Reading a nanobody interface with the 14 kDa subunit of replication protein A

An arginine on a loop stands out at this site, a lone positive charge beside a largely helical surface of aromatic rings, small hydrophobic side chains and aspartates. It belongs to the target, the replication protein A 14 kDa subunit from stony corals (Scleractinia), shown here as what may be a single domain.

Target sequence: MEAPRVNASMLTQYSGKTVCLVGNVTEISSNGAELKLMACDHKVVKVTLDVPLDEKLQGAVEVIGRVENNCSLSGHRIIPYSNDFDLDAYSQAVSLAADFPEIFGSTQLNGFGH

Starting nanobody: EVQLVESGGRLVRTGGSLRLSCAASGFTSRILIMGWFRQAPGKEREVVAAIVLMLDMTTHASFVKGRFTISRDNAKNTVYLQMNSLKPEDTAVYYCAAFARPPPGSREFPIYWGQGTQVTVSS

Modelled complex:
């Protein structure tokens, strides 16, 4: 089962669970072990990486990680998207999916998984 | 505007298989999600499956789990519903739907519907 896709506003509901969060990279720490992600619902999320980045990373990325009690992510997988990824369209698709809980389950994005 | 044309609905026996197609045309670049819905006589329309086009992410209603699969043609705005192990309770009109980005000046997501295609599953 793939990790559910969430917006940052939903992270409190997923504490202790692994999720998929998409957003733009806004900051990377000097040692590459932390980054900040502007999620598609316009909230900033701190991501701590179990393997520090050894290259620059910018633009839209998908982070798969465990939600911590402080609503940060402990990320173990980052997938960069192409430079032309339409984050606004993605955000609208996520919002639209929340209107159809019969497809996507009782929480907004649980049904997007395969 | 977006136009949707379904095809493939017909009479099949219990246990049979059927593949529905839905072709989208018009302003298809604005489509975010495509899906299949069904409506049996005297019942409300219900969702069967959906796909988020930009990520090829699919989901299926629990009542069809393992039997129906939504897919798409990578190069075209055509979605399919592969229906296996059909049961009489699957008898319905199947509708294709497209959910699009709002046009400028609107906040509502437009929904476009096809005319429907009849699937009948006999004993």
């Amino acid at each position: 089962m793939e990790a559910p896709r969430v917006n940052a506003s939903m992270l409190t509901q997923y504490s202790g669970k692994t999720v998929c969060l998409v957003g733009n990279v806004t900051e990377i720490s000097s040692n590459g072990a932390e980054l900040k992600l502007m999620a598609c619902d316009h909230k900033v999320v701190k991501v701590t990486l179990d393997v520090p980045l050894d290259e620059k990373l910018q633009g839209a990325v998908e982070v798969i990680g465990r939600v911590e009690n402080n609503c940060s992510l402990s990320g173990h997988r980052i997938i960069p998207y192409s430079n032309d990824f339409d984050l606004d369209a993605y955000s609208q698709a996520v919002s639209l999916a929340a209107d159809f809980p019969e497809i996507f389950g009782s929480t907004q994005l649980n049904g997007f998984g395969h | 505007e977006v136009q949707l044309v379904e095809s493939g609905g017909r009479l099949v026996r219990t246990g049979g298989s059927l593949r529905l197609s839905c072709a989208a045309s018009g302003f298809t670049s604005r489509i975010l999600i495509m899906g299949w819905f069904r409506q049996a006589p005297g019942k409300e329309r219900e969702v069967v499956a959906a796909i988020v086009l930009m990520l090829d992410m699919t989901t299926h209603a629990s009542f069809v789990k393992g039997r129906f699969t939504i897919s798409r043609d990578n190069a075209k705005n055509t979605v399919y519903l592969q229906m296996n192990s059909l049961k009489p309770e699957d008898t319905a009109v199947y509708y294709c739907a497209a959910f699009a980005r709002p046009p400028p000046g609107s906040r509502e997501f437009p929904i476009y519907w096809g005319q429907g295609t009849q699937v009948t599953v006999s004993s």

Every structure and binding effect described here comes from computation, and none has been measured. Residues are numbered sequentially along each chain, not by an antibody scheme, and all substitutions are in the binder.

The starting nanobody uses all three of its binding loops. In CDR1, L32 and I33 meet the target helix around L96. In CDR2, M54 and L55 rest on target F85 and Y90, with M57 beside that arginine, R5. In CDR3, F99 and F109 also touch target L96, while R101 pairs with target D86.

Q: What happens when the starting design takes L32F in CDR1, A50T in CDR2 and F99H in CDR3?

A: Predicted binding is greatly reduced. Binder L32 normally lies against target A89, Q92, A93 and L96, binder F99 covers target L96 and F100, and binder A50 only grazes target F104. The mutant cannot be placed reliably, so its contacts are unknown. Extra bulk at 32 or a more polar ring at 99 could upset this hydrophobic patch. The start remains the best design so far.

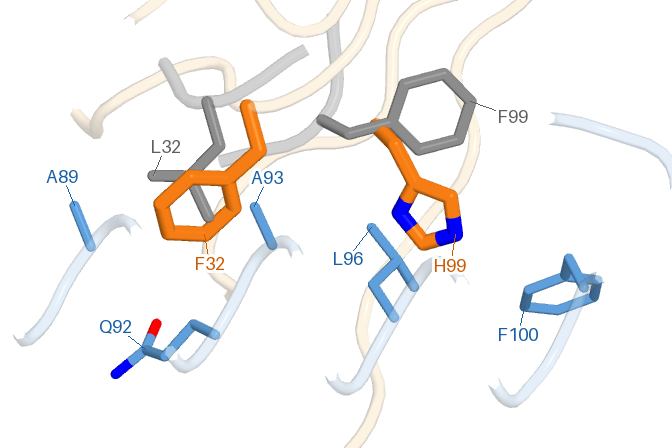
L32F and F99H, with old side chains in gray, new ones in orange, and target A89, Q92, A93, L96 and F100 in blue. Only one of the repeated predictions is pictured each time, with dashes for its possible hydrogen bonds; the text follows the consensus of the predictions, so the two can differ.

Q: How does the start respond to D56N in CDR2 together with F99M?

A: The predicted effect is negative, and neither substitution is kept. Binder D56 has only a marginal contact, with target H114, whereas F99 presses on target L96 and F100. No dependable pose emerges, but a flexible methionine may be a poor stand-in for the flat phenyl ring, even though both are hydrophobic.

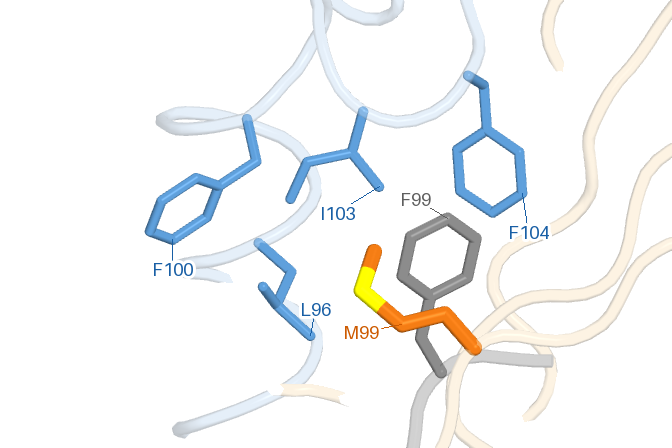
F99M beside target L96, F100, I103 and F104.

Q: What about one substitution in each loop, L32Y, T59N and R101T?

A: This mutant has reduced predicted binding, so the start stays in place. Binder T59 donates a hydrogen bond to the backbone of target I103, and binder R101 forms a salt bridge with target D86 and a hydrogen bond with Q92. Threonine cannot supply that charge, and tyrosine at 32 needs more room than leucine. With the mutant's position uncertain, the loss cannot be assigned to any one change.

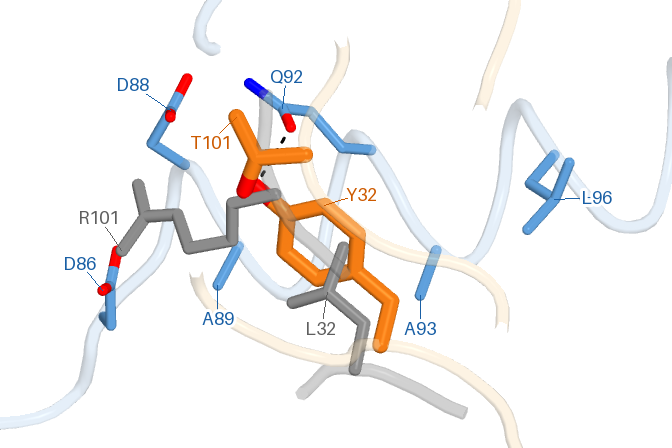
L32Y and R101T near target D86, A89, Q92 and L96.

Q: What do L55F and M57E, both in CDR2, do?

A: Predicted binding is improved. Binder F55 touches the same target residues as the leucine, R5, F85 and Y90, but offers them an aromatic face. Binder E57 keeps the methionine's contacts with target R5 and F112 and adds a salt bridge to R5. The ring, the charge pair or both may be responsible. Both are carried forward into the best design so far.

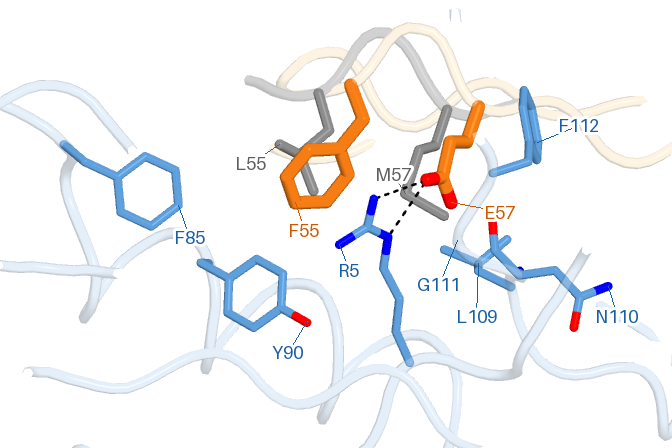
M57E and L55F with target R5, F85, Y90 and F112.

Q: Building on that, what follows from M54V in CDR2 and P103D in CDR3?

A: Predicted binding is essentially unchanged, and the pair is not adopted. Valine at 54 reaches target F85, A89 and Y90, as methionine does, and binder position 103 makes no lasting contact as either residue. Elsewhere, binder E57 now touches target L109 and binder I111 touches target F100, with no evident net benefit.

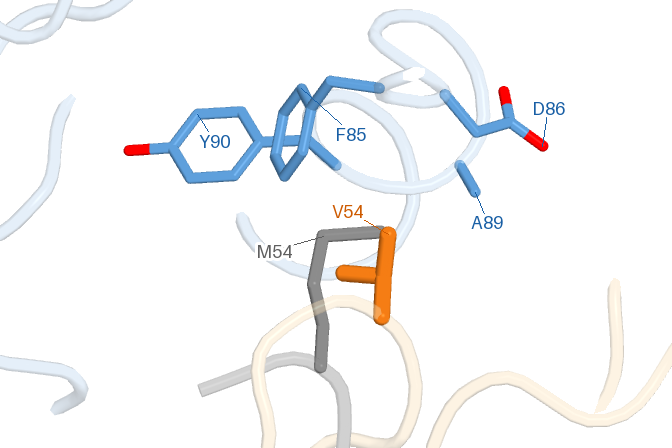
M54V against target F85, D86, A89 and Y90.

Q: What is the effect of I33L in CDR1, F55Y in CDR2 and P102Q in CDR3?

A: The predicted effect is strongly positive. Binder L33 keeps target L96 and trades F104 for F100. Binder Y55 stays on target R5 and Y90 but reaches V94 in place of F85. Where proline only brushes target Q92, binder Q102 rests against it and makes a backbone hydrogen bond, perhaps because removing the proline ring frees the main chain.

The whole nanobody also shifts. Its V47 and A50 settle on target F100 and its R101 gains a salt bridge to target D88, while V47 leaves target I103 and E57 lets go of target R5. No single substitution can take the credit, and all three join the best design so far.

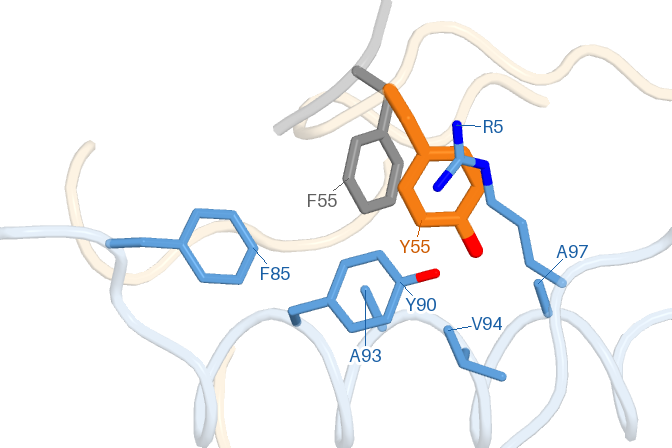
F55Y among target R5, F85, Y90 and V94.

Q: What if M54V is now paired with Q102P, which restores the proline?

A: Predicted binding is reduced, and both are left behind. Binder V54 loses target D86 and picks up A93, while P102 gives up the hydrogen bond and most of the contact with target Q92. Binder R101 exchanges its bridge to target D88 for a hydrogen bond to Q92, and binder E57 regains its bridge to target R5. Since M54V is tolerated in an earlier mutant, proline is the likelier cause, although the backgrounds differ.

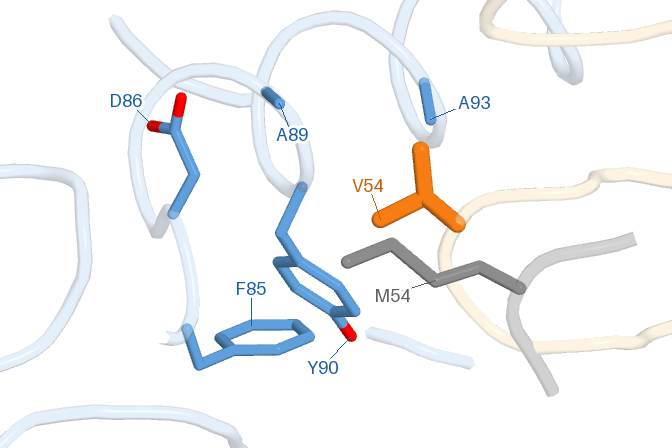
M54V with target F85, D86, A89, Y90 and A93.

Q: How does M54V fare alongside F109R and P110A in CDR3?

A: Here the predicted effect is negative, so nothing is kept. Binder F109 lies on target Q92 and L96, whereas arginine retains only L96 and forms a salt bridge with target D99. Binder V54 loses target F85 and D86, and position 110 has no stable contact before or after. The pose moves, taking binder L33 and A50 off target F100. The new charge pair apparently does not make up for the disturbed packing.

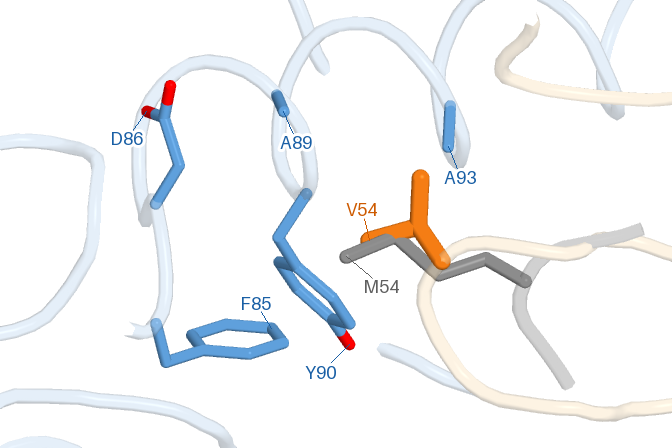
M54V and the target surface formed by F85, D86, A89, Y90 and A93.

Q: What comes of L32R and L33D in CDR1 with V52P in CDR2?

A: Predicted binding is sharply reduced, and the mutant is set aside without a trustworthy pose. The binder's leucines cover the target helix from A89 to F100, and its V52 lightly touches target A93 and A97. Burying charges on such a nonpolar surface is probably costly, and proline may also distort CDR2.

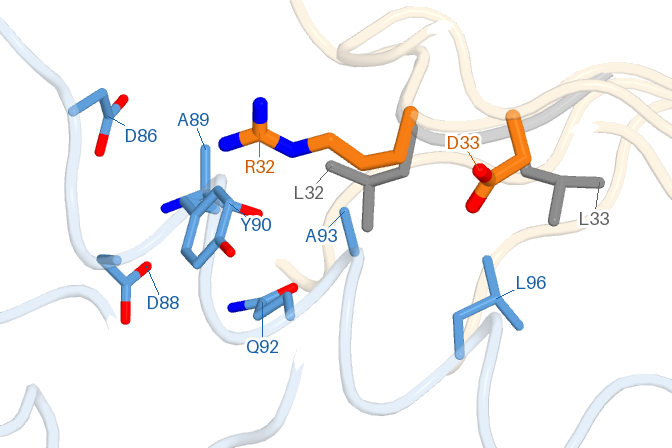
L32R and L33D, laid onto the earlier design's pose, near target A89, Q92, A93 and L96.

Q: Suppose M54Y is combined with F109V. What then?

A: The predicted effect is strongly negative, and neither is retained. Binder Y54 keeps target F85 and Y90 but loses D86 and A89, and the smaller V109 holds target L96 without reaching Q92. A contact appears between framework W113 and target F112, yet the thinner packing at both substituted positions seems to matter more.

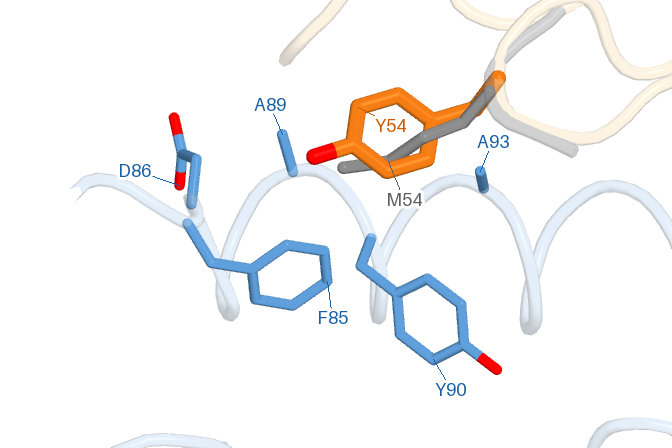
M54Y next to target F85, D86, A89 and Y90.

Q: How do Y55Q, R101Y and F109Y affect the best design so far?

A: They greatly reduce predicted binding and are not carried forward. Glutamine removes the ring that lies on target R5, Y90 and V94. Tyrosine at 101 removes the charge that pairs with target D86 and D88, and at 109 it adds a hydroxyl to a ring that meets target L96. Any of these could contribute, as the modelled complex is too uncertain to interpret.

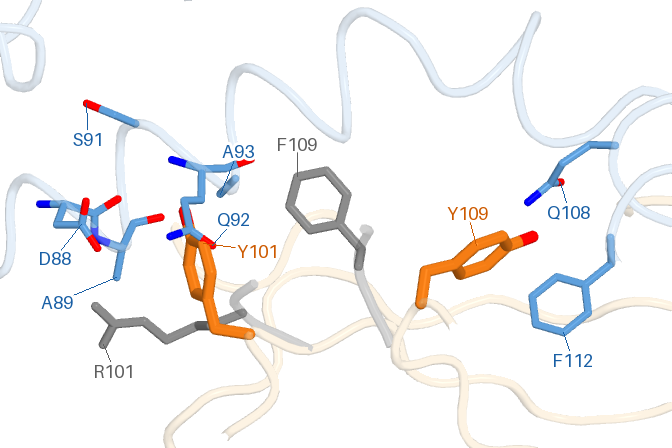
R101Y and F109Y, overlaid on the earlier design's pose, with target D88, A89, Q92 and A93.

Q: And L32S, Y55E and F109S?

A: Predicted binding is again greatly reduced, leaving the best design so far as it is. Binder L32 and F109 both contact target Q92 and L96, and serines are probably too small and polar to replace them. Glutamate at 55 could in principle pair with target R5, but it has no ring to offer Y90 and V94, and there is no reliable pose in which to check.

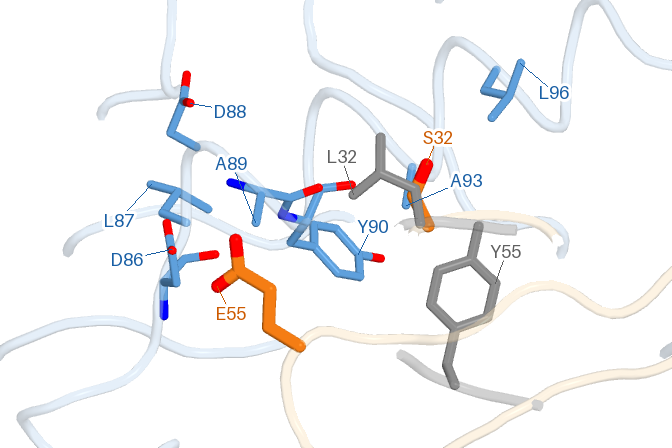
L32S and Y55E, placed on the earlier design's pose, near target A89, Y90, A93 and L96.

Q: What do M54F, Y55V and F99Y do together?

A: Their predicted effect is strongly negative, and they are dropped. Binder F54 retains only target A89, losing F85, D86 and Y90, and V55 no longer reaches target V94. Binder Y99 stays on target L96 but switches from F104 to F100, as the nanobody shifts and its L33, V47 and A50 all leave F100. Shape appears to matter here as well as hydrophobicity.

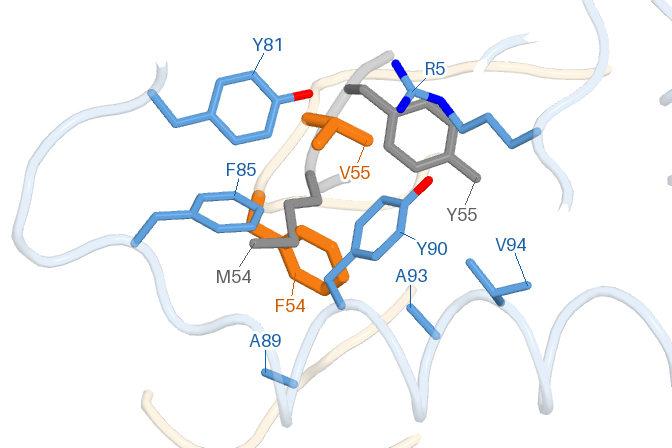
Y55V and M54F with target R5, F85, A89, Y90 and V94.

Q: What is the result of L32H with M54R?

A: Greatly reduced predicted binding, so neither is adopted. Binder L32 and M54 both lean on target A89, with the methionine extending to F85, D86 and Y90. Arginine might seem a match for D86, but most of its surroundings would be nonpolar, as would the histidine's. That remains an inference, because the mutant finds no convincing placement.

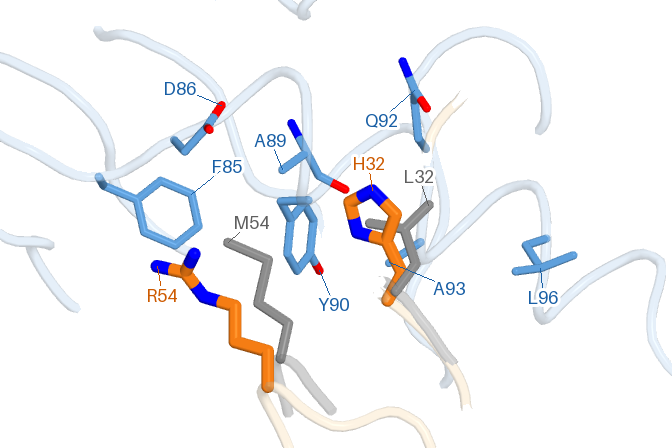
M54R and L32H, superimposed on the earlier design's pose, with target F85, D86, A89, Y90 and L96.

Q: What happens with Y55V plus E108I in CDR3?

A: Predicted binding is severely reduced, and the pair is not kept. Binder V55 touches target R5 and Y90 but misses V94, and the pose shifts, restoring the salt bridge from binder E57 to target R5. Binder position 108 makes no persistent contact in either form. This points to the loss of tyrosine, though an indirect effect of E108I is possible.

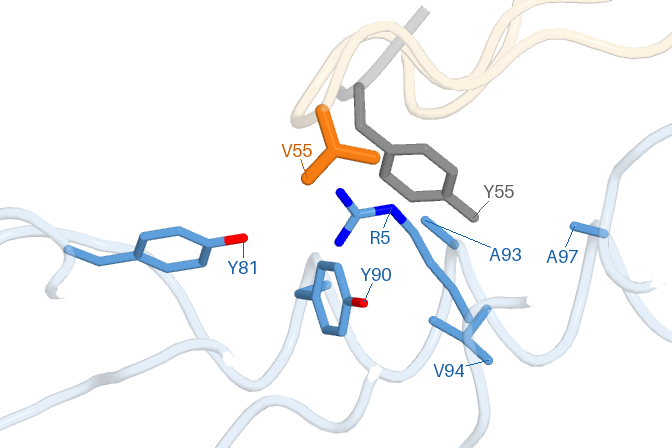
Y55V beside target R5, Y90, A93 and V94.

Q: How do the neighbouring CDR3 substitutions R101V and Q102W turn out?

A: The predicted effect is strongly negative, and both are discarded. Valine cannot reproduce the arginine's salt bridges to target D86 and D88, and tryptophan may be too bulky where glutamine fits against target Q92. The new contacts cannot be modelled with confidence.

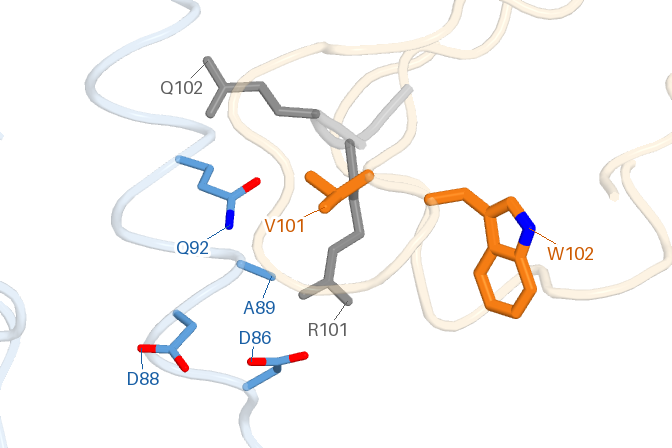
R101V and Q102W near target D86, D88, A89 and Q92.

The best design overall carries I33L, L55Y, M57E and P102Q relative to the start. Its predicted binding is greatly improved, and its interface is modelled with moderate confidence.

Final nanobody: EVQLVESGGRLVRTGGSLRLSCAASGFTSRILLMGWFRQAPGKEREVVAAIVLMYDETTHASFVKGRFTISRDNAKNTVYLQMNSLKPEDTAVYYCAAFARQPPGSREFPIYWGQGTQVTVSS

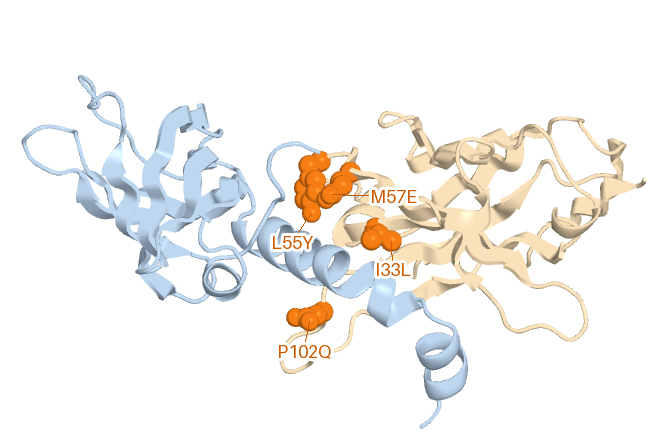
The whole final complex, with the target in pale blue, the binder in pale orange and side chains that differ from the start as orange spheres.

For this target, the predictions favor well-fitted hydrophobic cover along the helical surface from A89 to F104. The binder supplies it with leucines at 32 and 33 and phenylalanines at 99 and 109, supported by A50 and framework F37 and V47. In CDR2, they favor methionine at 54 against target F85 and Y90, with valine tolerated in one setting, and tyrosine at 55 spanning target R5, Y90 and V94. In CDR3, they favor arginine at 101 for target D86 and D88, and glutamine at 102 for target Q92. Binder E57 is retained, but its salt bridge to target R5 appears dispensable.

Most of the evidence comes from combined substitutions, so the cautions are inferences. The predictions argue against polar, charged or bulkier residues at binder position 32, charge at 33, rings or arginine at 54, and replacing either phenylalanine at 99 or 109. They also argue against giving up the ring at 55, the positive charge at 101 or the glutamine at 102.